# Designing a minibinder for a bacterial CRM domain

The surface this binder covers, on a CRM domain-containing protein from Gammaproteobacteria, is rich in positive charge. One helical stretch presents arginines, a serine and a histidine. Nearby, a strand offers a glutamine and an isoleucine before turning into a glycine-arginine loop, and another helical stretch adds a lysine and an arginine.

Target sequence: MPLTNQQIRHLRSLAHHLKPIVMIGEKGVTENLSTELNRALEDHELIKVSIAGADKEERGTITKALCQTSGAQLVQRIGRISVLYRPSQKPQIVIPTRN

Starting minibinder, 94 residues: GPIRIYVDSDPEDEEGEVIVEDPNGEIVVVEFKEEDSEGLEGLSLEEKRLAIMIRLLRKAAAKYSENNPNERRVRRALLRAADYLEEQLRRRLQ

The two are predicted to dock like this:
Amino acid sequence: MPLTNQQIRHLRSLAHHLKPIVMIGEKGVTENLSTELNRALEDHELIKVSIAGADKEERGTITKALCQTSGAQLVQRIGRISVLYRPSQKPQIVIPTRN
Amino acid sequence: GPIRIYVDSDPEDEEGEVIVEDPNGEIVVVEFKEEDSEGLEGLSLEEKRLAIMIRLLRKAAAKYSENNPNERRVRRALLRAADYLEEQLRRRLQ
């Protein structure tokens, strides 16, 4: 289900002090990247991805592709950083419930 | 509970956000939008970083009232942070 605005705000607050753990270089979205991304999301659920070497429009396109291929939802995008969220098989992060 | 204020900016893309947690744990997020970016031309990246943060803090402060004690504390904390950064920016421009 899509995240509510309340849930996104909660996730942004949690993400504030995270460091990027997935780095995307000039090759963009590769098969190895998809494997790495899925592992990171399963391990951490909420991650920062750093996208280097692309302009603002390209970073938006790459972020959209990451969400589409991984099933993650975009929580935040500022500069080169995209914050992605996908609950794991054993959810660790508690988010506010829907009303 | 404590007031928590997190501000982040990217001067190259002219983006940013501030996240405010009030004493009750309520979270407000304010984003830097295109309408907020007027007048940034000619600033260095460091000057833009400060300018974006200052504008974000003041935009967030506007969401809080002087009439409610908890909101007043949050509003004043945001404005004090903005004033501090504005002094730093003023020094760089001189």

The binder meets this surface mainly with three strands. On the first, Tyr6 rests against target His16 and Asp10 against target Gly79. The second carries Glu15, Glu17 and Ile19, while the third sets Ile27, Val29 and Glu31 along target Arg9 and Arg12. In the loop between the first two strands, Glu12 and Asp13 form salt bridges with target Arg80 and Arg59, respectively.

All structures and binding effects here are computed, not measured, and the predictions may be mistaken. Each variant makes replacements in the binder that is the running best, initially the starting design, and is compared with it.

1. The combination p.Asp8Glu, p.Glu15Ser, p.Gly16Ala and p.Glu21Ser ranks far worse. The variant cannot be placed reliably on the target, so only the old contacts offer clues. Binder Glu15 has a salt bridge to target Lys56 and a hydrogen bond to the backbone of target Gly79, whereas the other three positions only graze target Ile78 or Ser13. A short, neutral serine cannot supply that salt bridge, which is a plausible cause, though any of the four replacements could contribute.

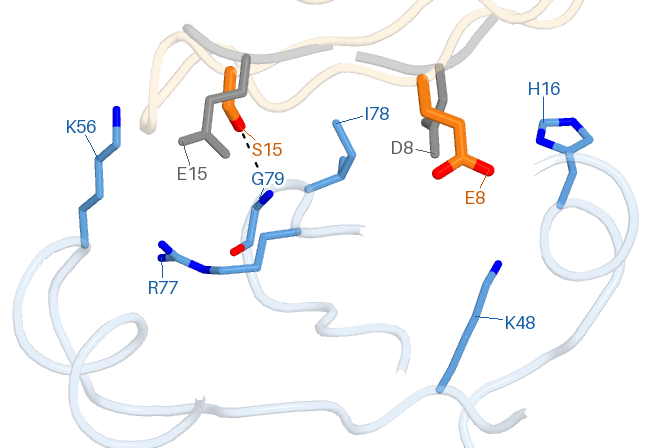
Binder p.Glu15Ser and p.Asp8Glu near target His16, Lys56, Ile78 and Gly79, with old side chains in gray, new ones in orange and target residues in blue. Here and below, any dashes link polar atoms that lie close in one sampled model; the text goes by what most predictions agree on, which may be fewer bonds.

2. With p.Val7Ile, the design ranks about the same. Neither side chain at this first-strand position keeps a lasting contact with the target, so the extra carbon seems to have little to act on. The starting design remains the running best.

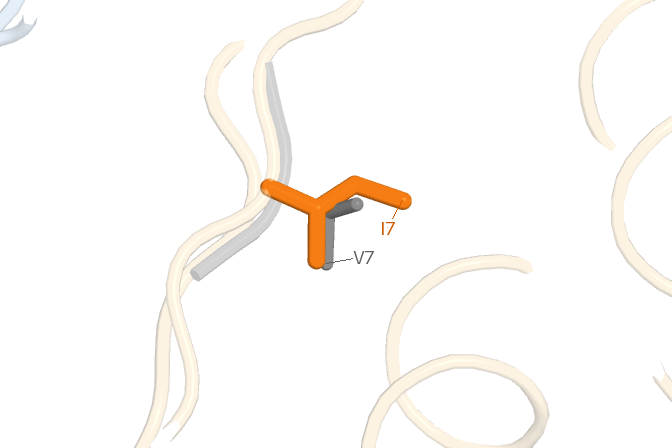
Binder p.Val7Ile, with no target residue near enough to be drawn.

3. Pairing p.Asp13Tyr with p.Ile19Asn gives a poorer predicted binder. In the running best, the loop residue Asp13 lies against target Lys56 and pairs with target Arg59, while Ile19 sits against target Arg12 and Ser13. Tyrosine removes a complementary charge, and asparagine makes a hydrophobic side chain polar. Either could matter, and there is no dependable model of the new complex to inspect.

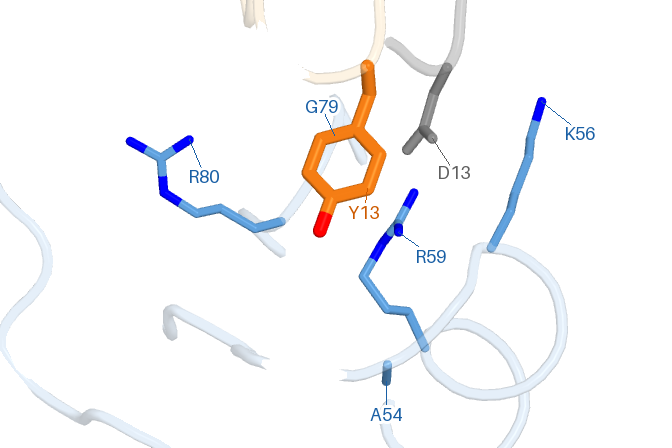
Binder p.Asp13Tyr beside target Lys56, Arg59 and Arg80.

4. The single replacement p.Asp10Glu is a predicted loss. Binder Asp10 fits against target Gly79, and with glutamate the binder's placement becomes uncertain. Because the charge is unchanged, the added length may be the trouble: a residue lying against glycine is close to the target's backbone and may have little room to grow.

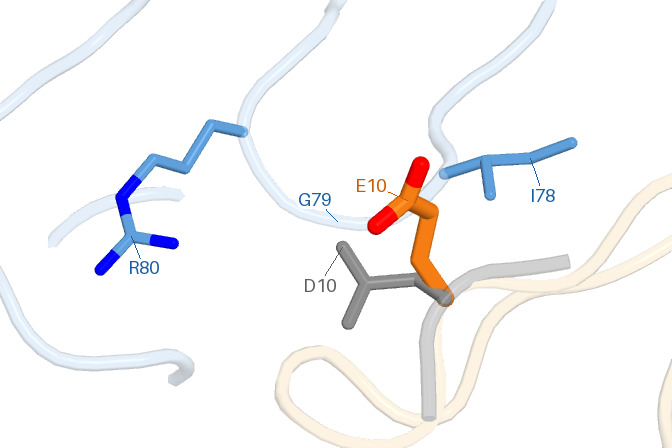
Binder p.Asp10Glu, overlaid on the earlier design's pose, with target Ile78, Gly79 and Arg80.

5. A variant carrying p.Glu17Ala, p.Gly25Asn, p.Phe32Ile and p.Leu45Glu is much less likely to bind, by the model. No trustworthy bound arrangement emerges. Of the four original residues, only Glu17 steadily engages the target, forming a salt bridge with its Arg12, hydrogen bonding to its Gln76 and lying against both Gln76 and Ile78. Alanine has neither that reach nor a polar tip, making it the leading suspect, although the other replacements might disturb the binder's own fold.

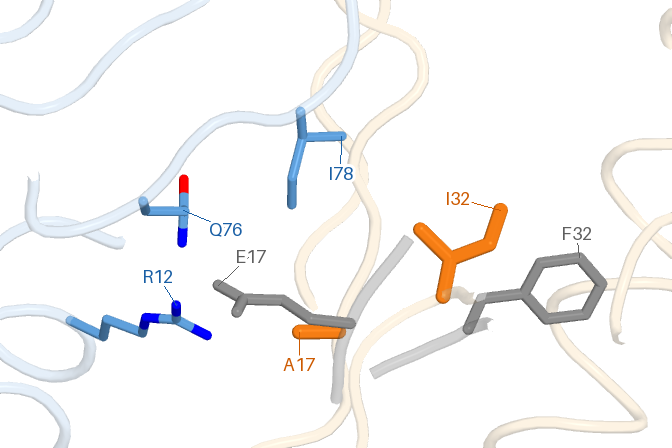
Binder p.Glu17Ala and p.Phe32Ile, overlaid on the earlier design's pose, with target Arg12, Gln76 and Ile78.

6. Together, p.Ile3Val, p.Glu17Ser, p.Val28Leu and p.Arg76Glu bring a large predicted loss. Again the complex is poorly defined, and again Glu17 is the only replaced residue with lasting target contacts. Serine can hydrogen bond, but it is probably too short to link target Arg12 and Gln76. With three accompanying replacements, that remains an inference.

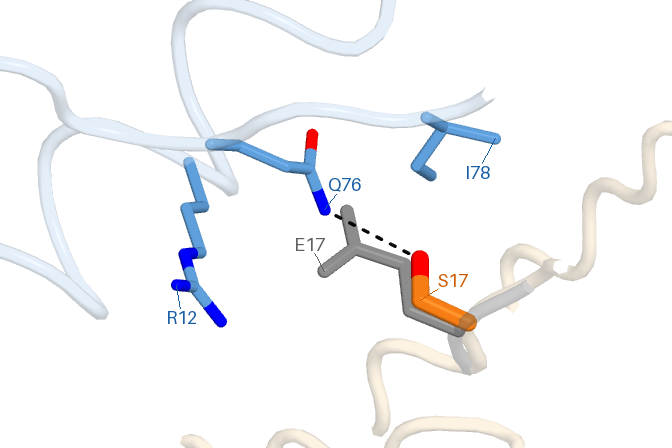
Binder p.Glu17Ser facing target Arg12, Gln76 and Ile78.

7. The set p.Tyr6Leu, p.Val7Ile, p.Ile27Val and p.Val28Glu ranks better. Binder Leu6 rests on target His16 as tyrosine does, and Val27 keeps both the packing and the backbone hydrogen bond with target Arg9. Binder Ile7 now brushes His16, and Glu28 brushes Arg9, where a negative charge may be welcome. The unchanged binder Asp8 also gains a hydrogen bond to His16, perhaps because the smaller leucine allows a closer fit. No single replacement can take the credit, and all four pass into the new running best.

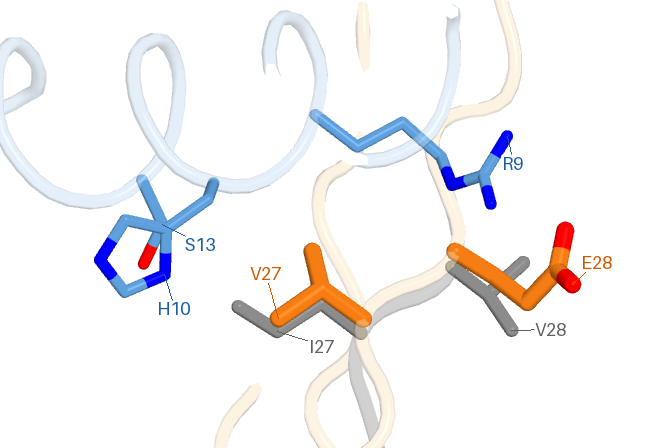
Binder p.Ile27Val and p.Val28Glu alongside target Arg9, His10 and Ser13.

8. Combining p.Leu6Tyr and p.Val29Ile makes a much poorer predicted binder. Binder Leu6 contacts target His16, and Val29 nestles against target Arg9 and Arg12, but the variant has no reliable fit. Both replacements add bulk, so crowding against the target's helix is possible. The starting design does accommodate Tyr6, which casts some suspicion on Ile29 without isolating it.

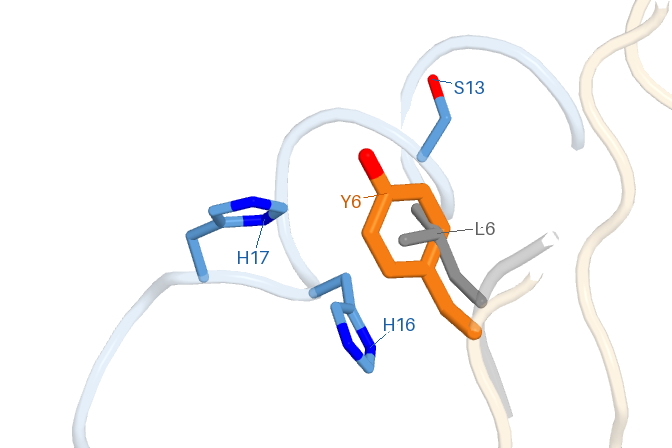
Binder p.Leu6Tyr near target Ser13, His16 and His17.

9. The reversal p.Ile7Val leaves the ranking essentially unchanged. Either residue only skims target His16. This agrees with variant 2 and suggests that position 7 contributes little to the gain in variant 7. The running best keeps Ile7.

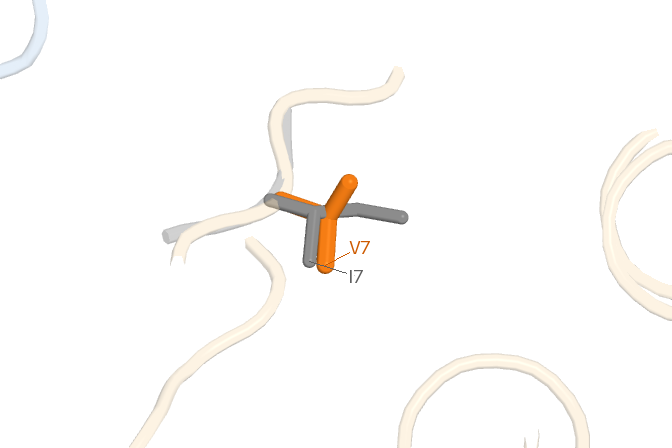
Binder p.Ile7Val, with no target residue within drawing distance.

10. On its own, p.Glu17Lys ranks far worse. The glutamate that pairs with target Arg12 and hydrogen bonds to target Gln76 becomes a positively charged residue, and the model finds no convincing way to seat the binder. Repulsion from Arg12 probably compounds the loss of those bonds. This time the sensitivity of binder position 17 shows in isolation.

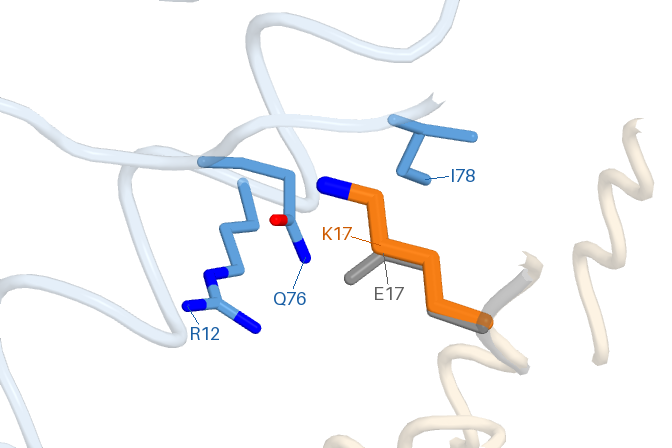
Binder p.Glu17Lys, overlaid on the earlier design's pose, with target Arg12, Gln76 and Ile78.

11. With p.Ile19Phe, the design is much less likely to bind, by the model. Binder Ile19 fits against target Arg12 and Ser13, while the phenylalanine variant has no clear placement. Both residues are hydrophobic, so shape is the likelier explanation: a broad, rigid ring may not fit between the binder's strand and the target's helix.

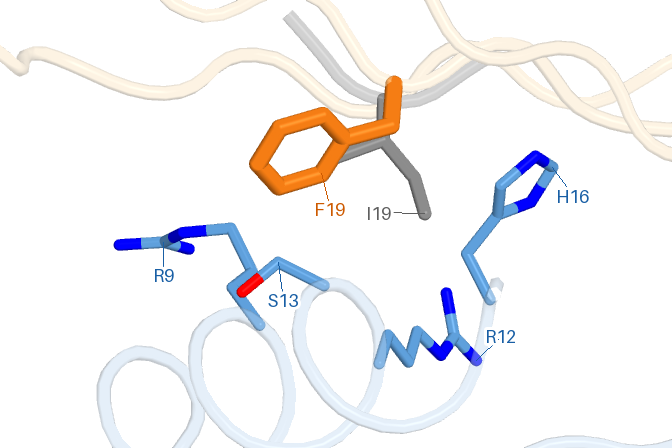
Binder p.Ile19Phe among target Arg9, Arg12, Ser13 and His16.

12. The pair p.Glu17Asn and p.Glu28Lys produces a large predicted loss. The new contacts are too uncertain to read. Asparagine is a carbon shorter than glutamate and may fall short of target Arg12 and Gln76, while binder Lys28 puts positive charge where glutamate lightly touches target Arg9. The two effects cannot be separated here.

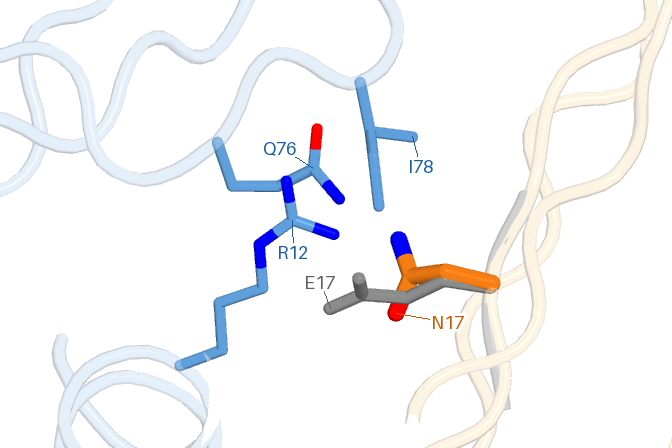
Binder p.Glu17Asn, overlaid on the earlier design's pose, with target Arg12, Gln76 and Ile78.

13. The replacement p.Glu17Gln yields a better predicted binder. Binder Gln17 trades the salt bridge with target Arg12 for a hydrogen bond, keeps the hydrogen bond to target Gln76, and still lies against Gln76 and target Ile78. A negative charge is therefore not required here. Glutamine shares glutamate's length and ability to accept hydrogen bonds, a combination that alanine, serine, lysine and asparagine all lack. Its advantage may be that a neutral amide is easier to shield from water. Gln17 joins the running best.

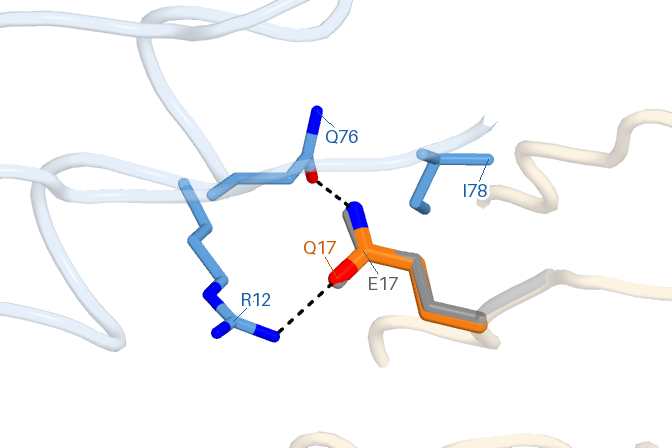
Binder p.Glu17Gln facing target Arg12, Gln76 and Ile78.

14. A variant with p.Pro2Gly and p.Ser9Val ranks worse. Binder position 2, in a loop, has no lasting target contact in either form, and Val9 loses only serine's faint touch on target Ile78. The contacts do not explain the result, although exchanging rigid proline for flexible glycine could loosen the start of the chain.

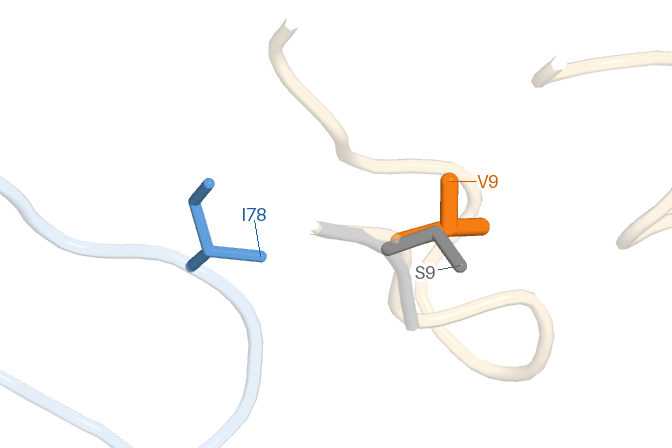
Binder p.Ser9Val near target Ile78.

15. Taken together, p.Ser9Val and p.Val74Ile are a predicted gain. Binder Val9 again gives up the slight contact with target Ile78, and position 74, in the binder's second helix, has no steady contact before or after. Any benefit may lie within the binder, since valine suits strands and isoleucine could fill more internal space. Val9 also appears in variant 14, so the partner replacement seems to matter. Both replacements enter the running best.

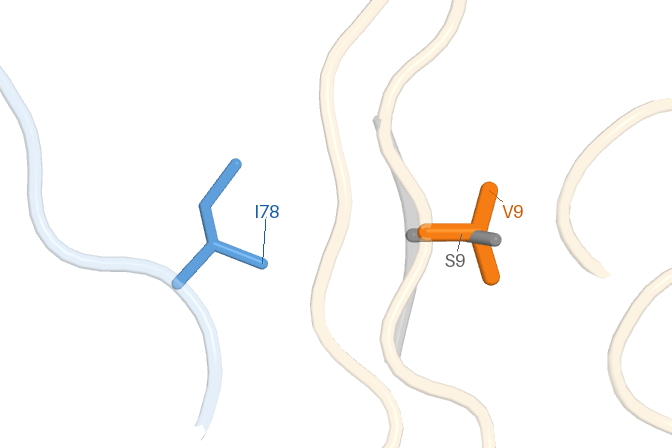
Binder p.Ser9Val in this variant, shown with target Ile78.

16. Introducing p.Leu6Gln makes the design rank far worse. Binder Gln6 still lies against target His16, so no lost contact at this position accounts for the drop. A reasonable inference is that the histidine ring prefers a nonpolar partner, which leucine or the ring of tyrosine provides better than an amide.

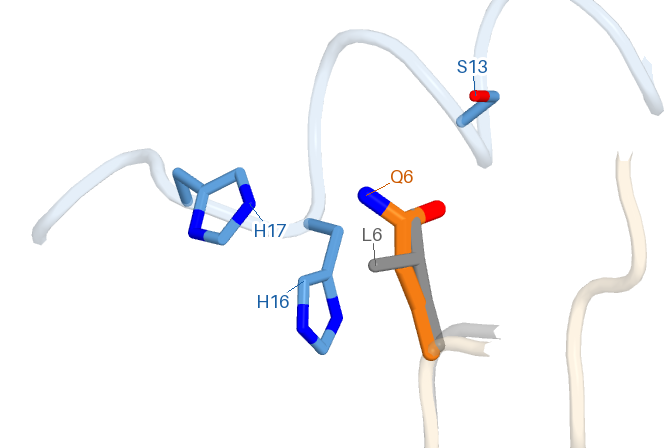
Binder p.Leu6Gln near target Ser13, His16 and His17.

17. The combination p.Leu6Tyr, p.Val27Pro, p.Glu28Val and p.Asp36Glu gives a much poorer predicted binder. Its position on the target is unresolved. Binder Val27 makes a backbone hydrogen bond to target Arg9, and proline could distort the strand that presents it. The variant also adds bulk beside target His16 and removes an acid near Arg9, while binder Asp36 has no steady contact to lose. The blame may be shared.

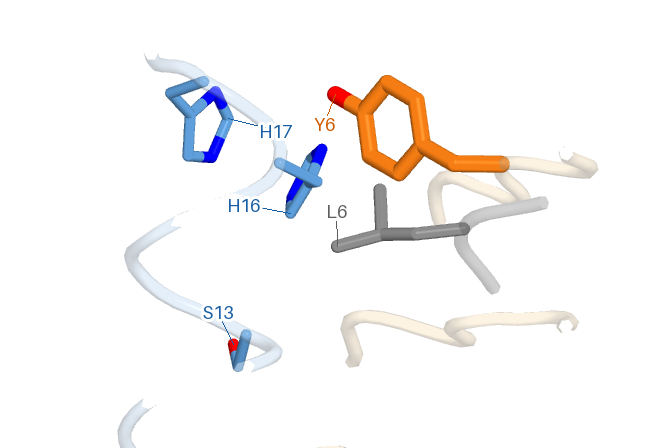
Binder p.Leu6Tyr in this variant, with target Ser13, His16 and His17.

The best design overall is variant 15. It carries p.Tyr6Leu, p.Val7Ile, p.Ser9Val, p.Glu17Gln, p.Ile27Val, p.Val28Glu and p.Val74Ile, ranks far better than the start, and has a confidently predicted interface.

Final sequence: GPIRILIDVDPEDEEGQVIVEDPNGEVEVVEFKEEDSEGLEGLSLEEKRLAIMIRLLRKAAAKYSENNPNERRIRRALLRAADYLEEQLRRRLQ

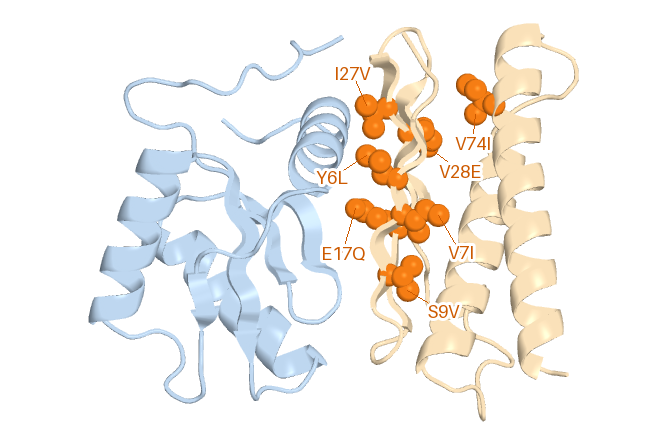
The whole final complex, with the target in pale blue, the binder in pale orange and side chains that differ from the start as orange spheres.

What this target wants, according to the predictions, is a sheet that combines well-placed acids with compact hydrophobic side chains. Binder Asp13, Glu15 and Glu31 pair with target Arg59, Lys56 and Arg12, respectively. Binder Asp8 hydrogen bonds to target His16, and the short Asp10 is favored over glutamate beside target Gly79. At binder position 17, the predictions favor glutamine, followed by glutamate, both long enough to bond with target Arg12 and Gln76 while resting on target Ile78.

Along the target's helix, they favor binder Leu6 against His16, Ile19 against Arg12 and Ser13, and Val27 and Val29 against Arg9, with the backbone hydrogen bond at position 27 intact. They argue against glutamine at binder position 6, lysine at 17 and phenylalanine at 19. Less directly, since these come only in combinations, they also discourage short side chains at 17, removing the acids at 13 and 15, proline at 27 and extra bulk at 29.